Scientist: The target is a DUF4174 domain-containing protein from Microbulbifer agarilyticus.

Target sequence: MRRLSIYLITLAFTALTTTATAADQLKQYQWKQRVLLIHANENVGAVRLMLDQNQQAINERDLVWFLVSPSGIQSNREQDITPSLKQQITNTLKESPGAAAVLIGKDGSIKGRYSDLNLDVAFGLIDTMPMRKKEMSDP

Starting nanobody: EVQLVESGGGLVQPGRSLTLSCAASGSNFSSYSMGWYRQAPGKQRELVAAIASGEPGYADSVKGRFTISRDNAKNSIYLQMNSLRPEDTALYYCARDLESASDIAYWGQGTQVTVSS

Predicted complex (target, then binder):
């Protein structure tokens, strides 16, 4: 999401933004990408470093991640995160109390809830999935 | 034990339509992801269409021509195939639990679709 400029009174007119642009929601990833939702507080820097260091392994598994912290949401996707998507991410994390990470499969269902994010564990789980095994066998 | 039985395959001419059916046994049918794969001669098996609780997904090669649907009362999924092309010729498999962490998927035995003039 680009930085918004504040417009005085005329800006309220353009808030009606639902015309034809597809809603930015987690379901857009269904059958395309797996989703990793992560909540971090004090350790957000360490979590971000771990994600950056594993970029190729993440991309090979079609994994989009969202890192939620007090300062906002970071992601490996190119587009800015809309308010609608932000609300879905936070609601999904609230529905998994005690989890620092939630893994969502390509079928849209939650596959794992983790008290600590360990990418090797998440990758190991993904690699057992029939769809993932097919991806690996089809260069 | 889960069983998947495909039907509706056959020989059709290019441009025609065909509907595949897959009947599944077992409880909680609506809770599982299901889909259609196909394997053409000399090619690897590819995902054609999939359905779960959300919007269906399609391979790019069939988007706009094929439609997957689900009838929970009949424990069945369907593949409506319109505007068939010779490259759609394949053995079509029904599958369940496509994204299962249990390393188990359930597959049907397949139904042959041949598109030829």
């Amino acid at each position: 999401m680009r930085r918004l400029s504040i417009y005085l009174i005329t800006l309220a007119f353009t808030a009606l933004t639902t015309t034809a642009t597809a809603a930015d929601q987690l379901k857009q990833y269904q059958w395309k990408q797996r989703v990793l939702l992560i909540h971090a507080n004090e350790n957000v820097g360490a979590v971000r470093l771990m994600l950056d260091q594993n970029q190729q392994a993440i991309n090979e598994r079609d994994l989009v991640w969202f890192l939620v912290s007090p300062s906002g949401i970071q992601s490996n996707r190119e587009q800015d995160i809309t308010p609608s998507l932000k609300q879905q991410i936070t609601n999904t994390l609230k529905e998994s109390p005690g989890a620092a990470a939630v893994l969502i499969g390509k079928d849209g269902s939650i596959k794992g809830r983790y008290s600590d994010l360990n990418l090797d564990v998440a990758f190991g789980l993904i690699d057992t999935m029939p769809m993932r095994k097919k991806e690996m066998s089809d260069p | 034990e889960v069983q998947l039985v495909e039907s509706g395959g056959g020989l059709v001419q290019p441009g025609r339509s065909l509907t595949l059916s897959c009947a599944a046994s077992g409880s909680n049918f609506s809770s599982y992801s299901m889909g259609w794969y196909r394997q053409a001669p000399g090619k690897q098996r590819e995902l054609v269409a999939a359905i779960a609780s959300g919007e269906p997904g399609y391979a790019d090669s069939v988007k706009g021509r094929f439609t997957i649907s689900r009838d929970n009362a009949k424990n069945s999924i369907y593949l409506q195939m319109n505007s068939l092309r010779p490259e759609d010729t394949a053995l079509y498999y029904c599958a369940r639990d496509l994204e299962s962490a249990s390393d188990i998927a359930y597959w049907g035995q397949g139904t042959q679709v041949t598109v030829s003039s």

All structures and outcomes here are computed predictions, with no experiment to confirm them.

Numbering each chain sequentially, what does A50→T in the binder's CDR2 do?

Colleague: The modelled interaction gets weaker. Threonine adds a branch and a hydroxyl, but neither design has a reliable placement on the target, so no contact explains the loss.

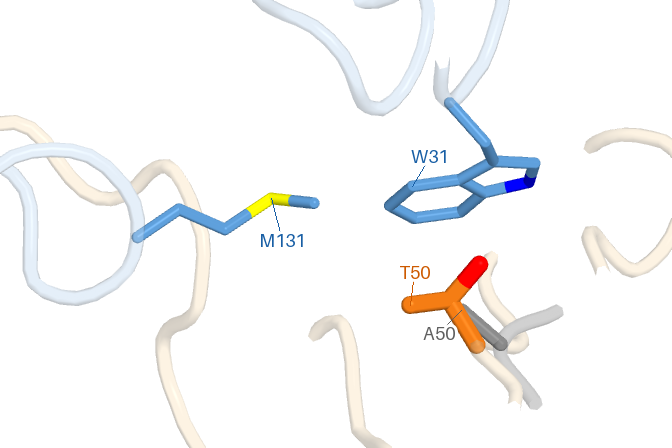
A50→T, with the old side chain gray, the new one orange, and target W31 and M131 blue. In every panel, a dashed line is a polar contact in that particular model; the text goes by what most predictions agree on, which may be fewer bonds.

Scientist: What about D97→M in CDR3?

Colleague: It is predicted to be deleterious. A flexible hydrophobic chain replaces a negative charge, and the binding geometry stays uncertain. The starting design remains our template, the best so far.

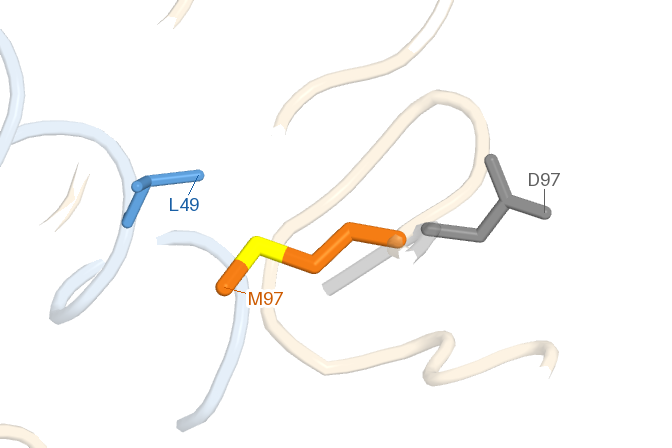
D97→M with target L49, the old binder overlaid on the new pose.

Scientist: And next door, L98→W?

Colleague: That weakens the modelled interaction too. The side chain stays hydrophobic and grows bulkier, but its contacts cannot be assigned with confidence.

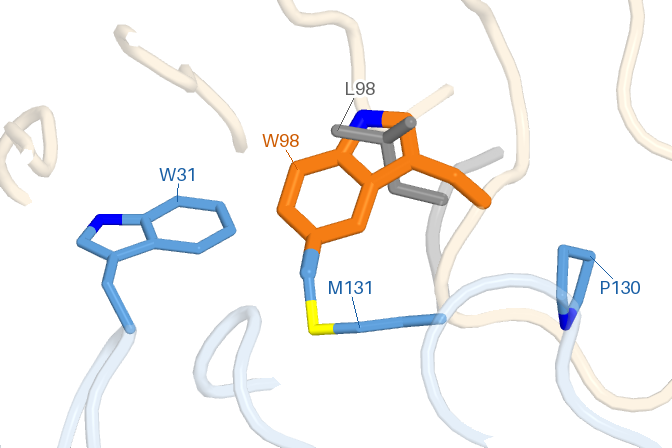
L98→W with target W31, P130 and M131.

Scientist: How does G54→R in CDR2 fare?

Colleague: The prediction is deleterious. Arginine adds positive charge and restricts a flexible backbone, though without a settled pose I can't say whether either matters.

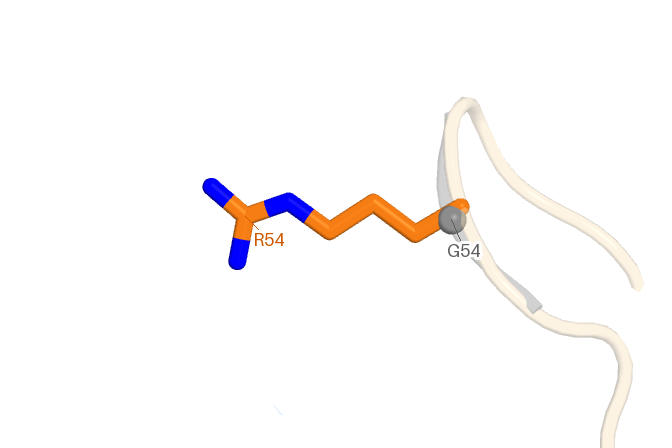
G54→R, the old binder overlaid on the new pose, with no target residue close enough to draw.

Scientist: What does A50→I give?

Colleague: A weaker modelled interaction, again with uncertain placement. Both polar threonine and nonpolar isoleucine lose to alanine, which suggests that size matters here.

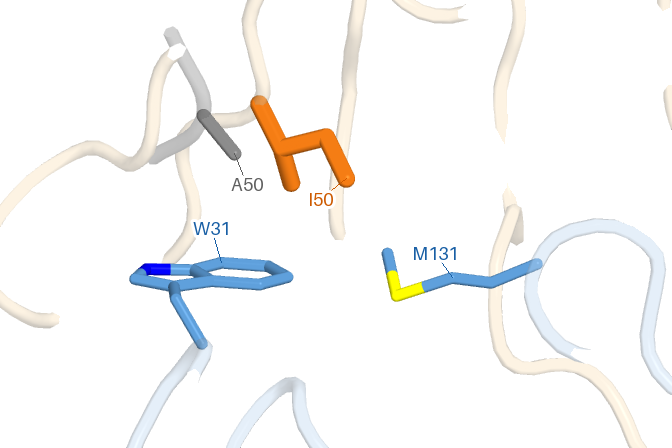
A50→I with target W31 and M131.

Scientist: And D103→G in CDR3?

Colleague: The modelled interaction gets much stronger, and this variant becomes the template. The binder now adopts a well-defined pose, although G103 only grazes target T128, P130 and K133. Glycine may let the loop bend into place, or remove an aspartate that is costly to bury.

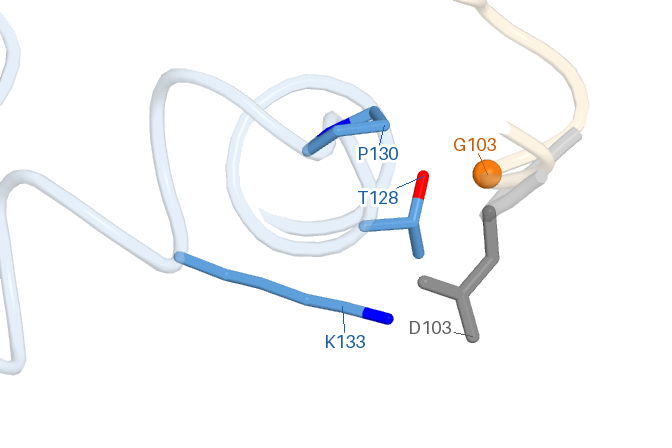
D103→G with target T128, P130 and K133.

Scientist: On that template, what does A50→W do?

Colleague: It is predicted to be strongly deleterious. A50 rests against target W31, whereas the tryptophan meets target M131 and K134 in a shifted pose. Binder E55 loses its backbone hydrogen bond with target W31, and binder D97 approaches the like-charged target D107. New packing elsewhere, such as binder A101 against target L125, apparently doesn't compensate.

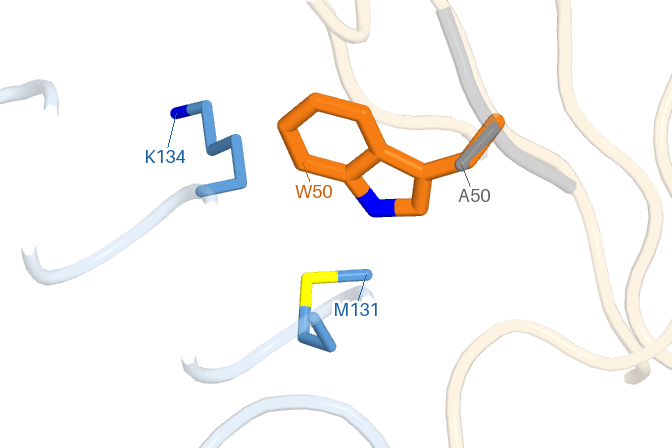
A50→W with target M131 and K134, the old binder overlaid on the new pose.

Scientist: And A50→Y?

Colleague: The modelled interaction gets much weaker, and the pose becomes uncertain. All four replacements are larger than alanine, so I infer that there is little room beside target W31.

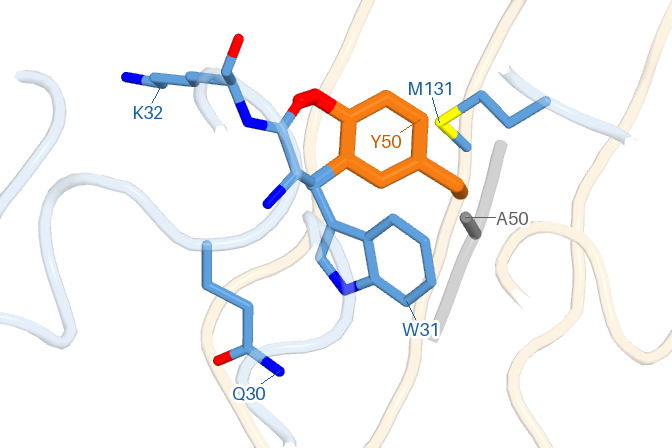
A50→Y with target Q30, W31, K32 and M131.

Scientist: What happens with I104→M in CDR3?

Colleague: It is predicted to be deleterious. Either residue only brushes target P130, and binder Q44 gains packing against target D138, so the contacts don't account for the decline.

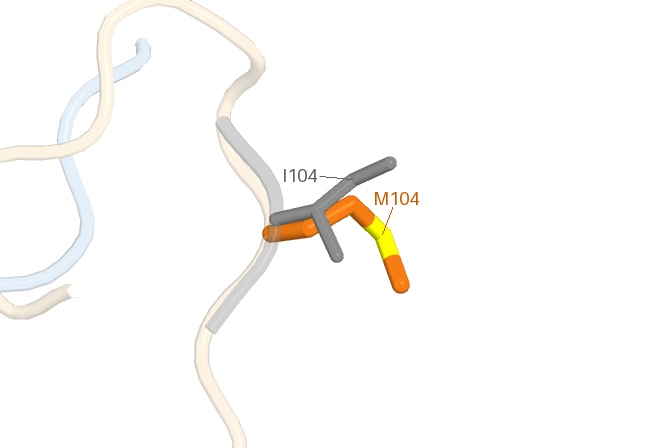
I104→M, with no target residue close enough to draw.

Scientist: How about E55→D in CDR2?

Colleague: The prediction is neutral, and the template keeps E55. Both acids make a backbone hydrogen bond with target W31, which may be why shortening the side chain matters little in this template.

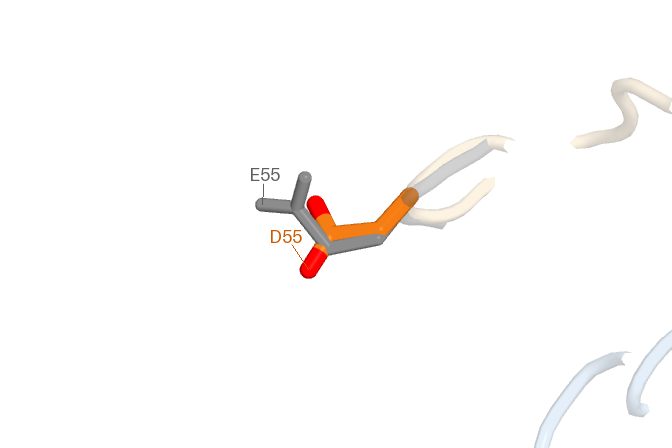
E55→D, with no target residue within drawing range.

Scientist: And E99→F in CDR3?

Colleague: The modelled interaction weakens sharply. E99 forms a salt bridge with target R34 and hydrogen bonds involving backbone with target K106 and K111. It also packs against those lysines and target G105, D107 and M129. Phenylalanine offers neither charge nor side-chain hydrogen bonds to this largely basic patch, and the variant has no dependable pose.

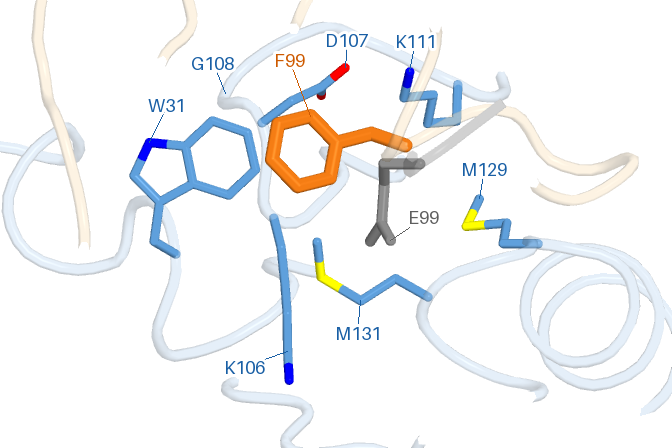
E99→F overlaid on the earlier pose, with target residues including K106, D107, K111 and M129.

Scientist: What does P56→N in CDR2 do?

Colleague: It is predicted to be beneficial and joins the template. Both residues make only glancing contact with target W31, but neighbouring binder E55 gains packing and a salt bridge with target K27, plus a backbone hydrogen bond with target Q30. Removing proline's ring plausibly frees the loop to position E55.

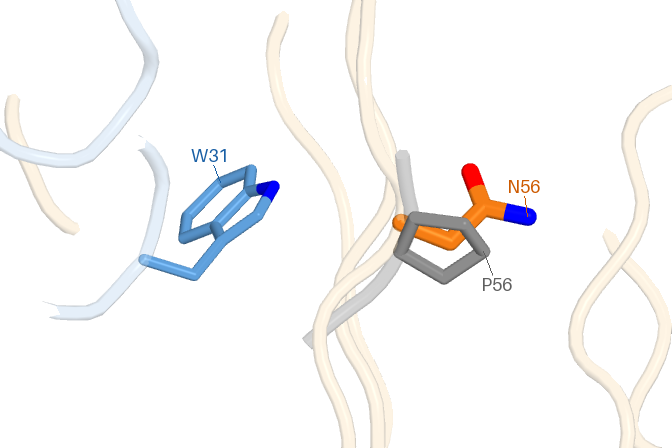
P56→N with target W31.

Scientist: And A105→E in CDR3?

Colleague: The modelled interaction gets stronger, so this mutation is carried forward. Glutamate keeps alanine's packing against target P130 and adds a salt bridge to target K134. That lysine also gains contact with binder Y37 and is no longer close to the positive binder R45, while binder E99 picks up target M131. Better charge matching around the lysine is a likely reason.

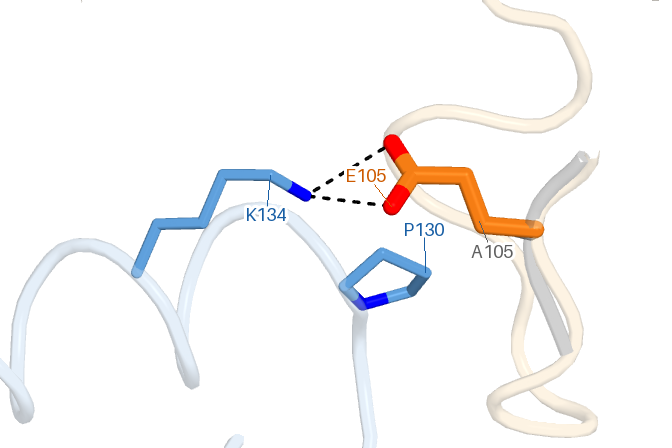
A105→E with target P130 and K134.

Scientist: How does E99→Y fare?

Colleague: It is predicted to be strongly deleterious. Glutamate's network around target R34, K106 and K111 gives way to an uncertain pose. Tyrosine can hydrogen bond, but like phenylalanine it is bulky and uncharged, and either property could be responsible.

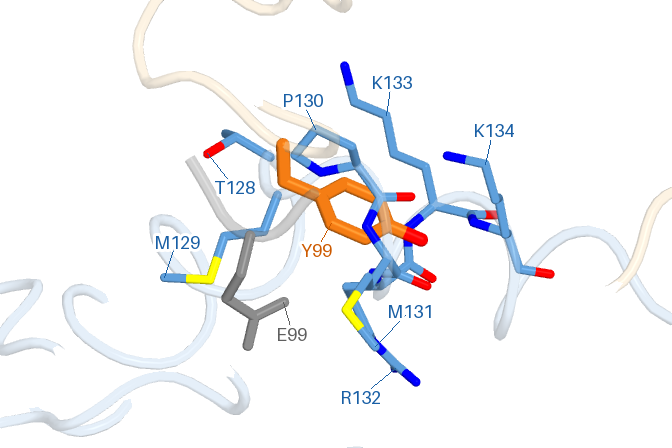
E99→Y overlaid on the earlier pose, with target T128 through K134.

Scientist: What about E105→G?

Colleague: The modelled interaction becomes much weaker. Glycine loses the salt bridge to target K134 and scarcely reaches target P130. Binder R45 again sits near that lysine's like charge, and binder E99 loses target M131. Both charge and packing seem to count at position 105.

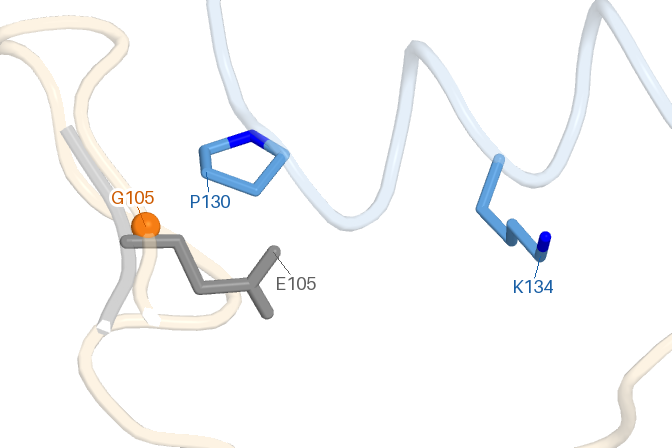
E105→G with target P130 and K134.

Scientist: And S33→R in CDR1?

Colleague: The predicted effect is strongly deleterious. Arginine keeps serine's contact with target W31 and adds a salt bridge to target D107 and a hydrogen bond to target S109. However, it also approaches the positive target K111. Repulsion or crowding may outweigh the new bonds, especially as binder E99 uses the same patch.

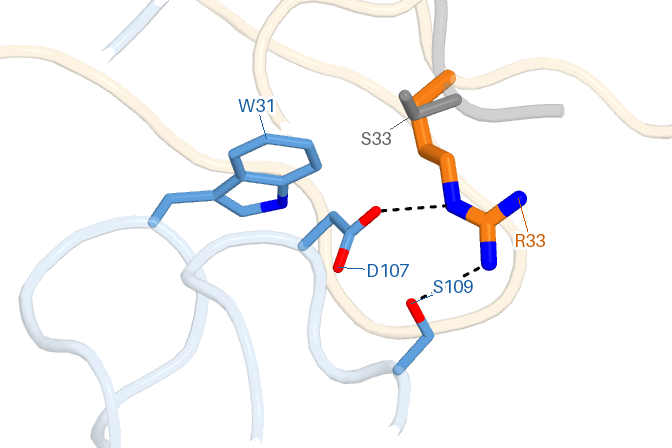
S33→R with target W31, D107 and S109.

Scientist: What does E105→L give?

Colleague: A weaker modelled interaction. Leucine still lies against target P130 but cannot form the salt bridge with target K134. Binder Y37 and W107 lose their packing on that lysine, although binder R45 gains a backbone hydrogen bond with it. Keeping the proline contact may explain why leucine costs less than glycine.

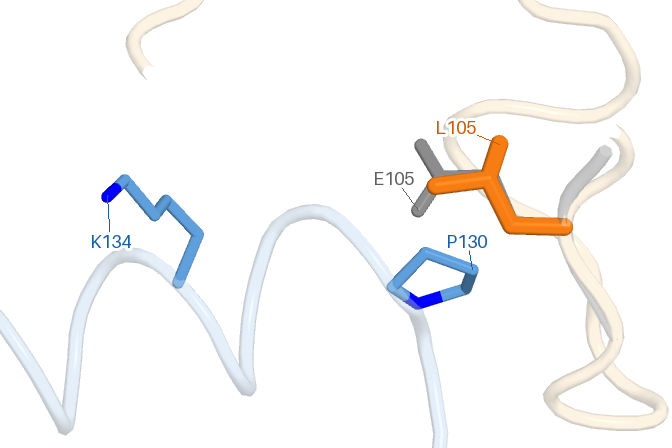
E105→L with target P130 and K134.

Scientist: And I104→M on the current template?

Colleague: It is again predicted to be deleterious. Contact with target P130 is marginal before and after, which leaves the loss unexplained. Isoleucine's branched side chain might help shape the loop.

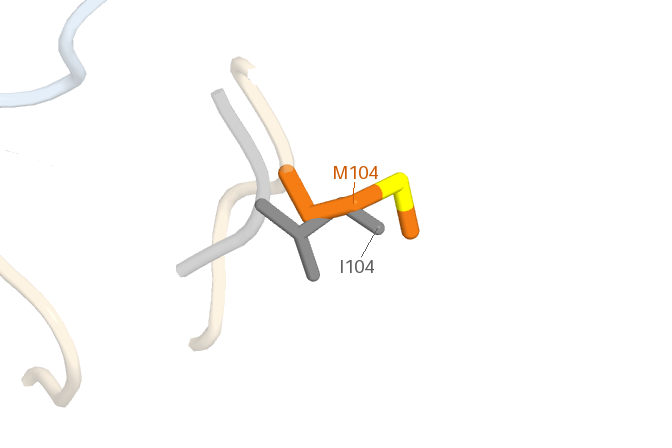
I104→M, with no target residue near enough to show.

Scientist: Which design is best overall?

Colleague: The one carrying D103→G, P56→N and A105→E. Its interface is confidently predicted, and its modelled interaction is much stronger than the starting design's.

Its sequence: EVQLVESGGGLVQPGRSLTLSCAASGSNFSSYSMGWYRQAPGKQRELVAAIASGENGYADSVKGRFTISRDNAKNSIYLQMNSLRPEDTALYYCARDLESASGIEYWGQGTQVTVSS

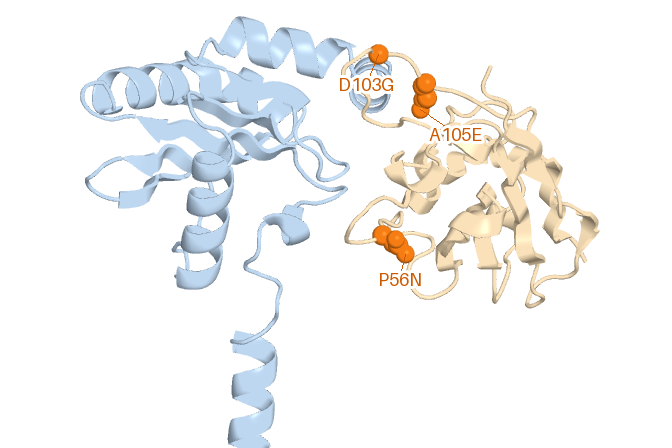
The final complex, with the target pale blue, the binder pale orange, and side chains that differ from the start as orange spheres.

Scientist: So what does this target want from a binder?

Colleague: The predictions favor acidic side chains facing its basic residues: binder E99 with target R34, binder E105 with target K134, and binder E55 with target K27. Aspartate is tolerated at 55, but that comparison predates the salt bridge.

They also favor small residues around target W31, where binder S33, A50 and A52 sit. Larger side chains pack elsewhere: binder L98 lies against target M131 and shares a backbone hydrogen bond with it, while framework Y37 and W107 contact target K134. In the binder's loops, glycine at 103, asparagine at 56 and isoleucine at 104 are preferred despite little direct contact, perhaps because they set loop shape.

The binder changes to avoid, according to the predictions, are extra bulk at 50, arginine at 33, aromatic rings at 99, methionine at 104, and losing the acid at 105, especially if its packing against target P130 goes too.